Engineer: The binder covers a largely hydrophobic surface of universal stress protein, made of exposed strands flanked by helices.
The target is: MYAHLLLSTDGSEVAKNGLRHGIALAKALKAKVTVIAVTEPLPIDYGSGHASGWIPSQHEMDVFDAASKQRAGNFLDQARGMAEQAGISAELLHVPNAHPATTIIATAKSGGCDLIVMGSHGRRGLKKLFLGSQTSEVLADGSVPVLVVHNEQK
The starting minibinder, our first parent sequence, is: MRKITVDGEEFLIPEEVIKLLADDNPYIILESEDGEILDAIPNDKKLAEYYVEQGYKIKGIIKN

The predicted pose of the binder on its target:
Amino acid sequence: MYAHLLLSTDGSEVAKNGLRHGIALAKALKAKVTVIAVTEPLPIDYGSGHASGWIPSQHEMDVFDAASKQRAGNFLDQARGMAEQAGISAELLHVPNAHPATTIIATAKSGGCDLIVMGSHGRRGLKKLFLGSQTSEVLADGSVPVLVVHNEQK
Amino acid sequence: MRKITVDGEEFLIPEEVIKLLADDNPYIILESEDGEILDAIPNDKKLAEYYVEQGYKIKGIIKN
Repeated sequence: MYAHLLLSTDGSEVAKNGLRHGIALAKALKAKVTVIAVTEPLPIDYGSGHASGWIPSQHEMDVFDAASKQRAGNFLDQARGMAEQAGISAELLHVPNAHPATTIIATAKSGGCDLIVMGSHGRRGLKKLFLGSQTSEVLADGSVPVLVVHNEQK
Repeated sequence: MRKITVDGEEFLIPEEVIKLLADDNPYIILESEDGEILDAIPNDKKLAEYYVEQGYKIKGIIKN
């Protein structure tokens, strides 16, 4: 029985298709909806790739975090609009500085979500059918069932 | 990553996920009348009935 769906979004078109499917399904099942946007941490080169062993300043981290929050807010506002058009309410959640797959799994478990909805790939997916690394990782975990949607751009 | 062809469509799926998707057929692949593909749907009666009522057909399953 599916009573609480966790819908993930990264702002990609395939993720928006996942939102459309998840929202429609939640309405049909009278399920609760949480929409999650996970933003990854500032990439840091720990090896010899950075000439001085560069570590970002607090200011640089603050600028990065603000930009991440703004992007996630845009994705979540779109999801809210889609849910409102369908006549349902959705809880919106941004998790900053985190690994998407592990965060999605953990959030589903702690929040009591019994279905995860994801796009087949992220913002940099290939034209051909491709199951992205984050989606693959969530599926491989196996603890919460996953609905994986695809764009029909063939 | 392994290519799997189902009804003329190619899927690129990591080896470990292929095993999960194929064992006990926990997931199915559906296609709508308009050609939209759902890459992995839990093989669950409630979800299957929902999508079949929307006109989706089973496109395939992933076998180990």

Analyst: Every structure and outcome here comes from computation, and none from measurement.

Engineer: The first trial is D39Y with Y51A. Binder Asp39 hydrogen-bonds to target Ser120, His150 and the Val148 backbone, while binder Tyr51 grazes target His21 and Leu147. What happens?

Analyst: Predicted binding is reduced. No reliable pose emerges, so contacts cannot explain the loss.

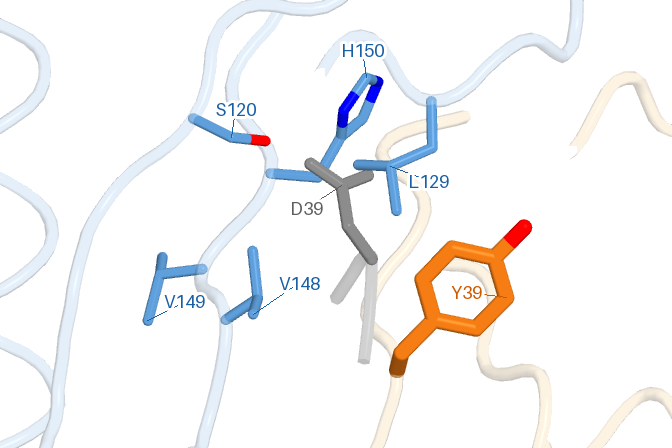
D39Y, with the old side chain gray, the new one orange, and target residues including Ser120, Val148 and His150 blue. Throughout, dashed lines are the polar contacts of just the one model drawn; a bond that most other predictions lack is treated as absent in the text.

Engineer: And I37T with Y50M? Ile37 brushes target His150, and binder Tyr50 rests on target Leu25 and Ala28.

Analyst: This is expected to be a weaker binder, with uncertain placement. Methionine may cover that target helix less well than a ring, though either substitution could be responsible.

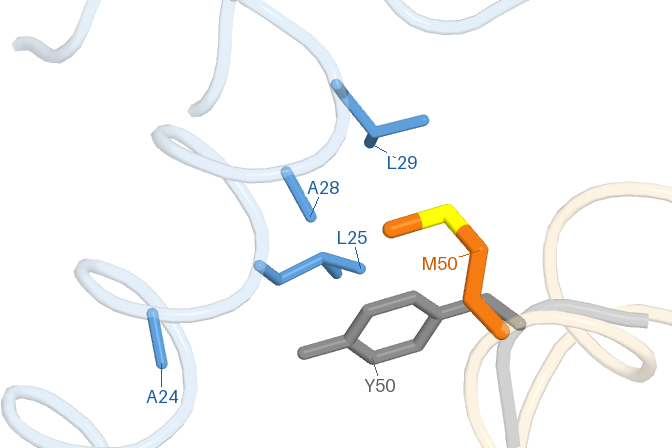
Y50M beside target Leu25 and Ala28.

Engineer: D44H and Y56M change two loop residues, which lie against target Tyr2 and skim target His21, respectively.

Analyst: Together they reduce predicted binding. The complex is too uncertain to show why.

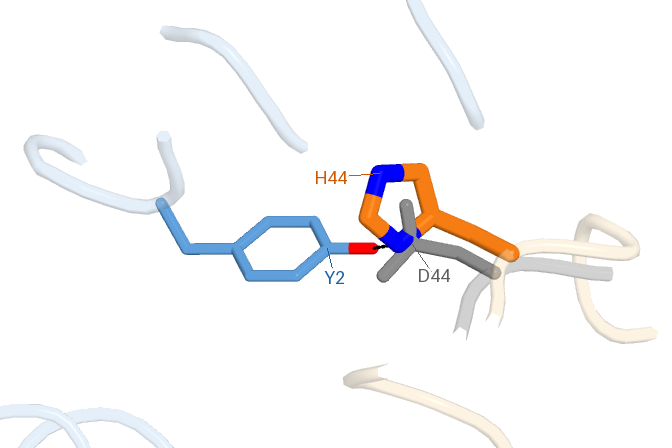
D44H beside target Tyr2.

Engineer: What about L20V with Y56E? Leu20, in the binder's first helix, meets target Leu139 and Ala140, while binder Tyr56 skims target His21.

Analyst: A weaker binder is expected, without a dependable pose. Valine may be too short to reach the target helix, but its effect is not isolated.

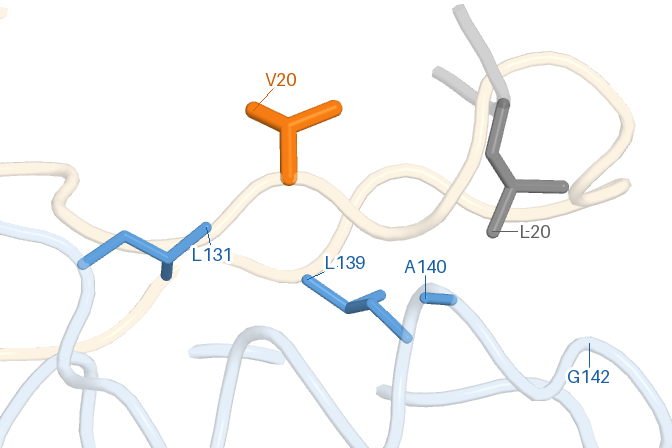
L20V laid onto the parent pose, near target Leu139 and Ala140.

Engineer: Next come A40V and D44F. Ala40, in the binder's fourth strand, pairs its backbone with target Val148, and binder Asp44 touches target Tyr2.

Analyst: Predicted binding is reduced. With no trustworthy arrangement of the chains, the cause stays open.

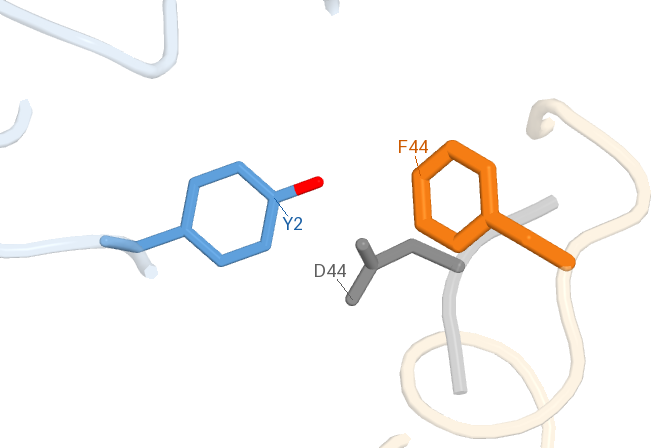
D44F laid onto the parent pose, near target Tyr2.

Engineer: P14L with D39P replaces a loop proline grazing target Leu131 and Ser136, and the aspartate bonded to target Ser120, Val148 and His150.

Analyst: Predicted binding is essentially unchanged. Leu14 reaches target Leu131, and binder Pro39 lies against target Leu129 and Val148 through His150. Added packing may offset the lost hydrogen bonds and first-helix contacts. The parent sequence stays.

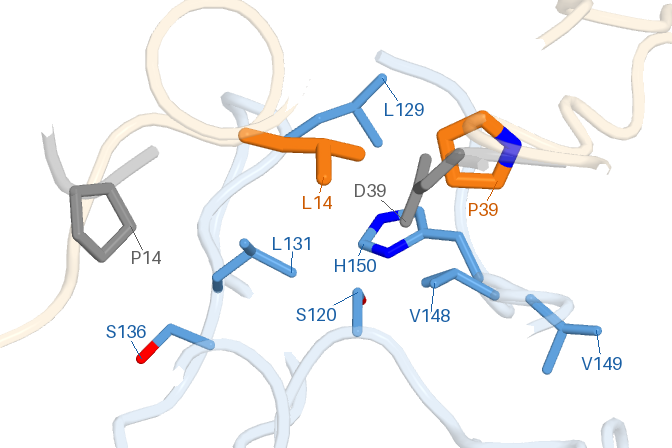
D39P and P14L with target Leu129, Leu131, Val148 and His150.

Engineer: How about Y27L with A40L? Tyr27, in the third strand, touches target Leu139 and hydrogen-bonds to the target's Val146 backbone. Binder Ala40 pairs with target Val148.

Analyst: Predicted binding is greatly improved, and this becomes the parent sequence. Leu27 retains target Leu139, while binder Leu40 keeps its pairing and adds target Leu129. Binder Glu36 loses its bonds to target Asn17 and His21, but binder Glu36 and Leu38 gain backbone bonds to target Glu152 and His150. Longer strand pairing and more buried hydrophobic surface probably help, with credit going to the pair.

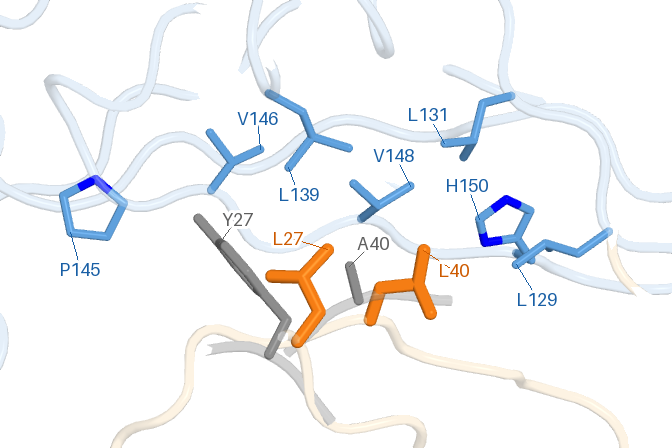
A40L and Y27L with target Leu129, Leu139, Val146 and Val148.

Engineer: Now V17I with D44L. Val17 sits against target Ser136 and Leu139, and binder Asp44 now hydrogen-bonds to target Tyr2.

Analyst: This is expected to be a much weaker binder. Ile17 meets target Leu131 and Leu139, and binder Leu44 moves to target Pro145. The pose shifts and the two new backbone bonds disappear, perhaps because a polar anchor is gone.

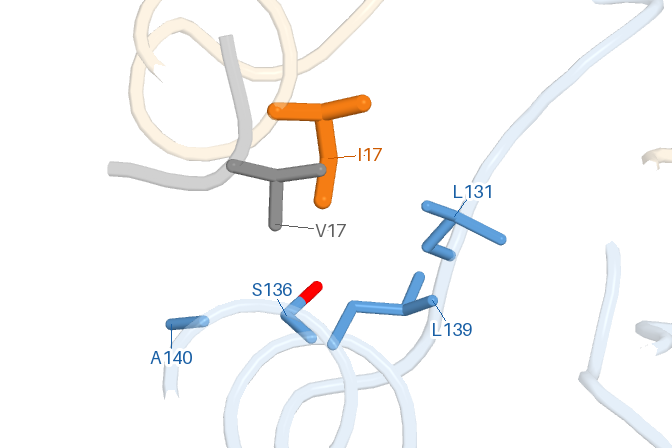
V17I near target Leu131, Ser136 and Leu139.

Engineer: What of S32D with D39L? Ser32 has no lasting target contact, and Asp39 now hydrogen-bonds to target His21.

Analyst: A stronger binder is expected, and both substitutions are carried forward. Leu39 nestles against target His21 and Val149, while binder Asp32 still lacks a steady partner. The likely gain is leucine suiting a partly hydrophobic site where burying a charge is costly.

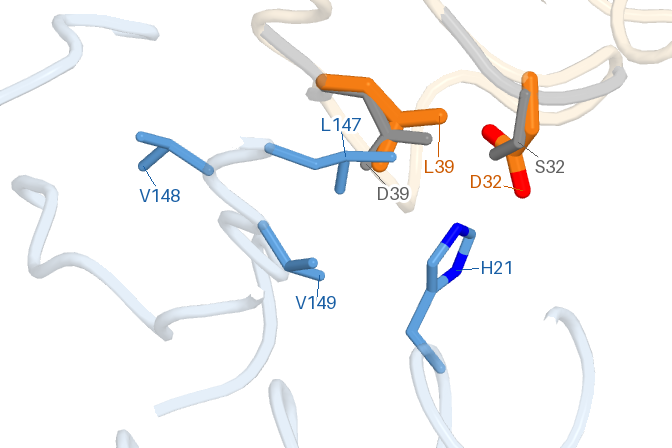
D39L and S32D, with target His21 and Val149.

Engineer: L39V with L40F changes neighboring leucines, the first on target His21 and Val149, the second on target Val148.

Analyst: That reduces predicted binding. Val39 takes over the backbone bond to target Val148, and binder Phe40 meets target Leu147. This suggests the strand slips by one residue, displacing both side chains.

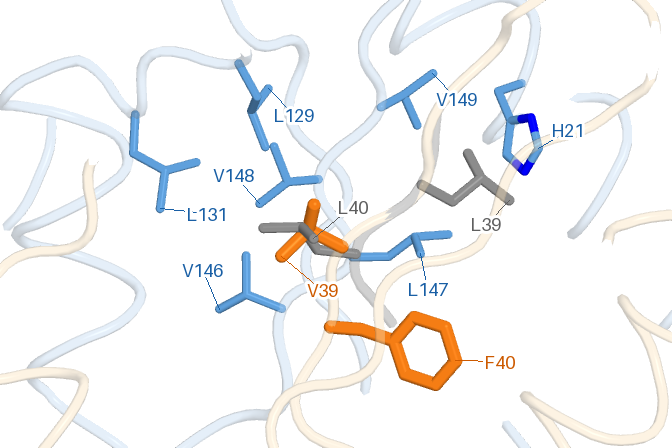
L39V and L40F near target His21, Leu147, Val148 and Val149.

Engineer: And L27M with L47V? Leu27 now only grazes target Leu139. Leu47, in the binder's second helix, covers target Met1 and Tyr2.

Analyst: The variant is expected to be a weaker binder. Met27 contacts target Leu139, and binder Val47 touches target Tyr2 and Leu25. Hydrogen bonds to target Leu129 and His21 vanish elsewhere, which may outweigh the added contacts.

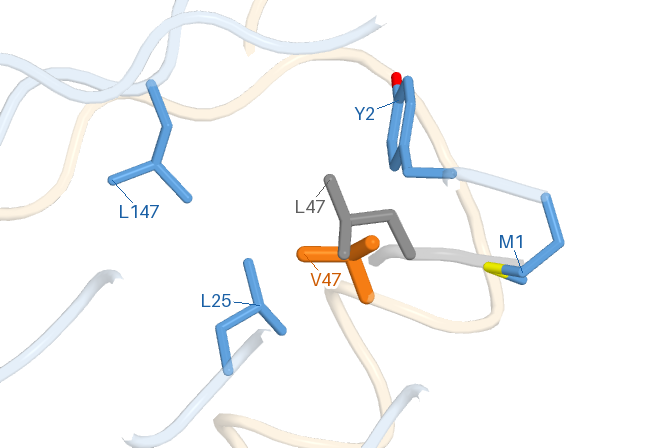
L47V near target Met1, Tyr2 and Leu25.

Engineer: Consider E9N with P42T. Glu9 brushes target Lys127, and the binder's loop residue Pro42 fits against target Leu115 and Pro145.

Analyst: Predicted binding is reduced. Asn9 still just brushes that lysine, while Thr42 hydrogen-bonds to target Tyr2. The bond may not repay the loss of proline's packing and rigidity.

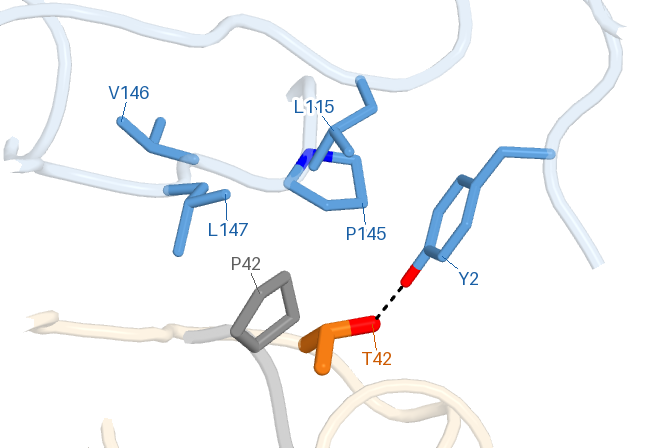
P42T near target Tyr2, Leu115 and Pro145.

Engineer: E10D with G35R changes a glutamate lying along target Lys128 and a loop glycine with no steady contact.

Analyst: Predicted binding stays about the same, so neither is kept. Asp10 lightly touches target Lys127 through Leu129, and binder Arg35 grazes target Glu152. The glutamate's packing seems dispensable here.

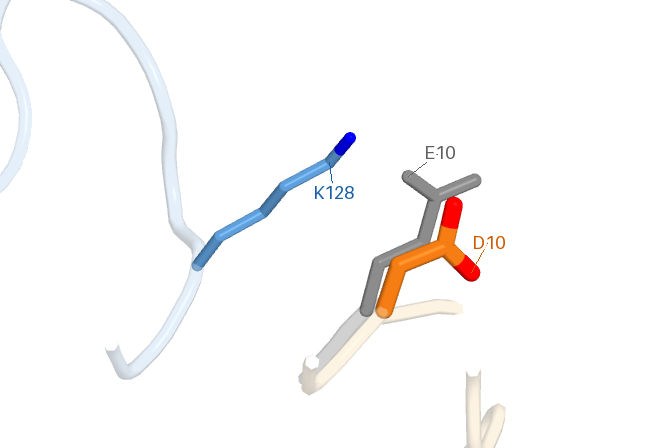
E10D beside target Lys128.

Engineer: What about I37V with L40I? Ile37 skims target Val149 through Asn151, and binder Leu40 pairs with target Val148.

Analyst: Predicted binding is effectively unchanged, and the parent sequence stands. Val37 keeps the light contacts, while Ile40 preserves the backbone bond and touches target Leu129. Similar aliphatic side chains apparently serve when the pairing holds.

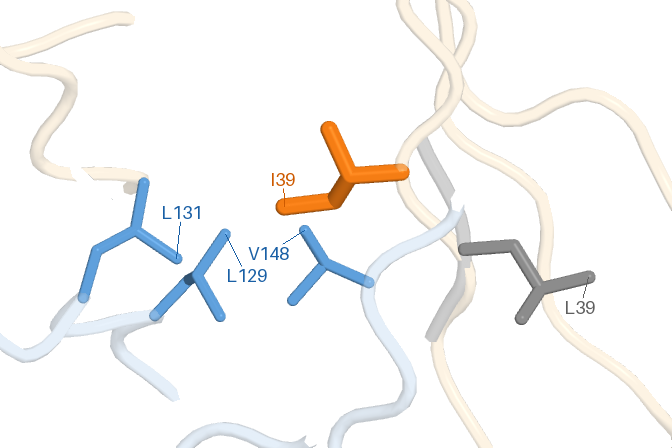
L39I, for comparison, with the old binder laid onto the new pose near target Leu129 and Val148.

Engineer: That comparison, L39I with P42I, is the trial directly preceding I37V with L40I, on the same parent sequence. Leu39 touches target His21 and Val149, and binder Pro42 touches target Leu115 and Pro145. How does it fare?

Analyst: It is expected to be a weaker binder. Ile39 turns to target Leu129 and pairs with target Val148, while binder Ile42 keeps only target Pro145. As with valine at 39, the strand appears to slip, whereas isoleucine at 40 leaves it in place.

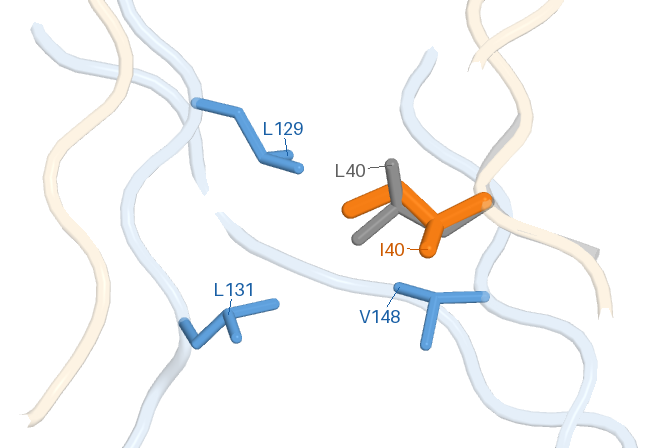
L40I near target Leu129, Leu131 and Val148.

Engineer: Next is E9L with D24E. Glu9, in the second strand, hardly reaches target Lys127, and binder Asp24 has no steady contact.

Analyst: Predicted binding is improved, and both enter the parent sequence. Leu9 lies along target Lys127, which also gains a salt bridge to binder Glu31. Binder Glu24 remains unengaged. Leucine plausibly covers the lysine's hydrocarbon stem while leaving its charged tip available.

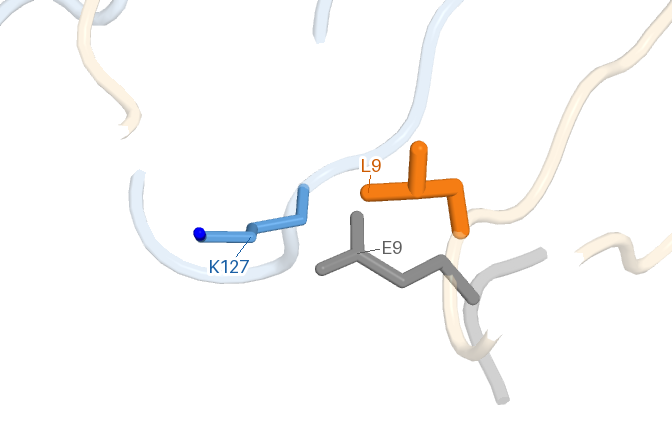
E9L beside target Lys127.

Engineer: And L12M with D44T? Leu12 pairs its backbone with target Leu129 and touches target Phe130. Binder Asp44 hydrogen-bonds to target Tyr2.

Analyst: A weaker binder is expected. Met12 only grazes target Leu131, and binder Thr44 skims target Tyr2 and Pro145. Losing both hydrogen bonds and the new salt bridge probably contributes.

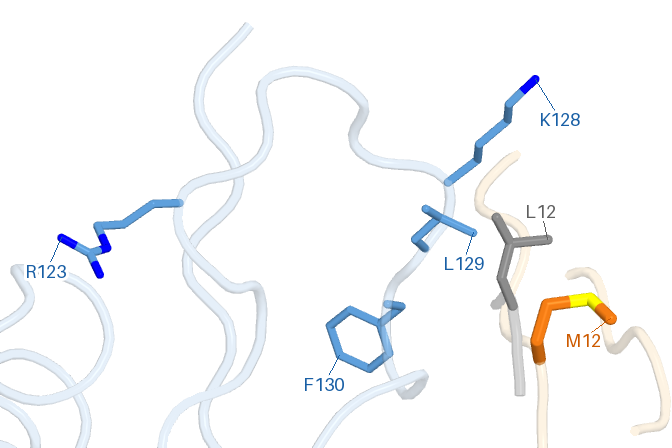
L12M near target Lys128, Leu129 and Phe130.

Engineer: P14L with L39Y replaces the proline now on target Leu131 and the leucine on target His21 and Val149.

Analyst: Predicted binding is sharply reduced. The pose shifts, Leu14 meets target Phe130, and binder Tyr39 pairs with target Val148. Contacts with target Lys127 and Lys128 are lost. Tyrosine may fit leucine's site poorly, although P14L could contribute.

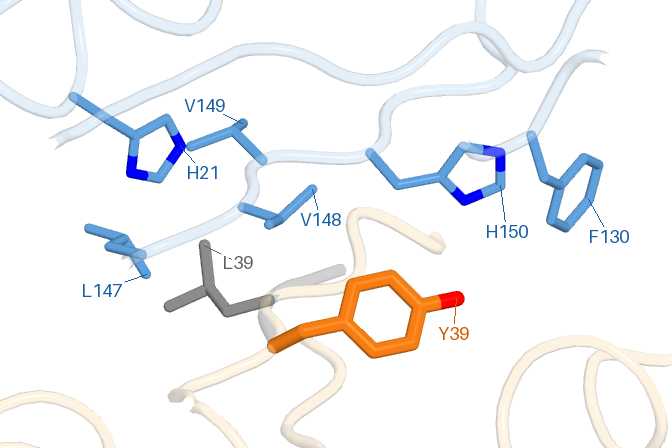
L39Y near target His21, Val148 and Val149.

Engineer: What about I13M with L47R? Ile13 rests on target Leu131, and binder Leu47 on target Met1 and Tyr2.

Analyst: This is expected to be a far weaker binder, with no credible pose. A charge in that hydrophobic patch is a plausible but unisolated cause.

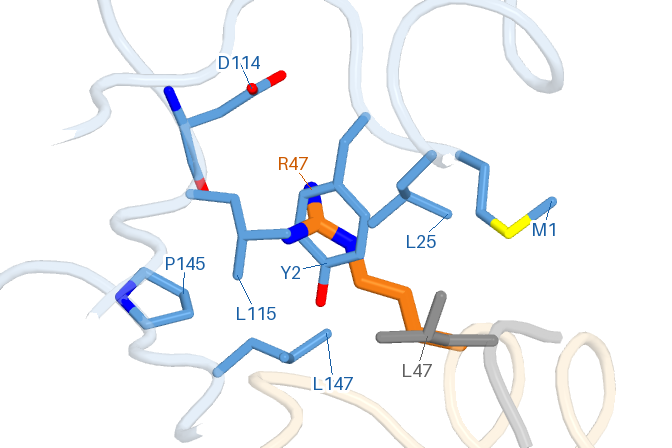
L47R laid onto the parent pose, near target Met1, Tyr2 and Leu25.

Engineer: Which design comes out best?

Analyst: The one carrying E9L, D24E, Y27L, S32D, D39L and A40L. It has a confidently modelled interface and is expected to be a much stronger binder than the start.
Its sequence is: MRKITVDGLEFLIPEEVIKLLADENPLIILEDEDGEILLLIPNDKKLAEYYVEQGYKIKGIIKN

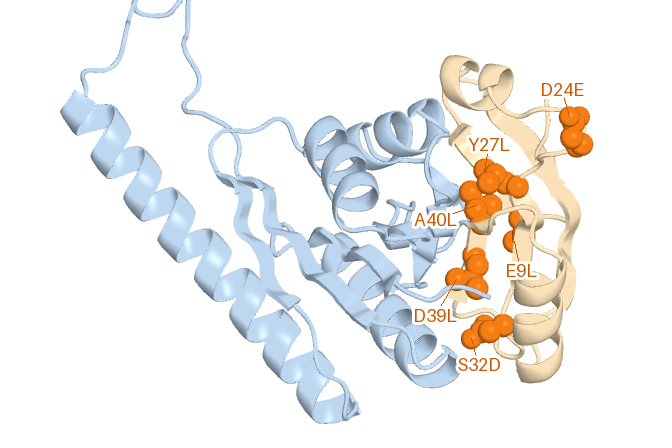
The final complex, with the target pale blue, the binder pale orange and side chains that differ from the start as orange spheres.

Engineer: So what does this target want from a binder?

Analyst: The predictions favor backbone pairing along two target segments. Binder residues 10 and 12 pair with target Lys127 and Leu129, and binder residues 36, 38 and 40 with target Glu152, His150 and Val148. Aliphatic side chains support this: leucine at binder positions 9, 27 and 39, and leucine or isoleucine at 40. Around them, the predictions favor keeping binder Pro42 and Leu47 for hydrophobic packing, Asp44 for its hydrogen bond, and Leu20, Tyr50 and Tyr51 against the target's helices.

They disfavor trading binder Leu39 for a beta-branched or aromatic residue, putting arginine at 47, or replacing Asp44, since every variant doing so has reduced predicted binding. Because all substitutions come in pairs, these single-position preferences remain inferences.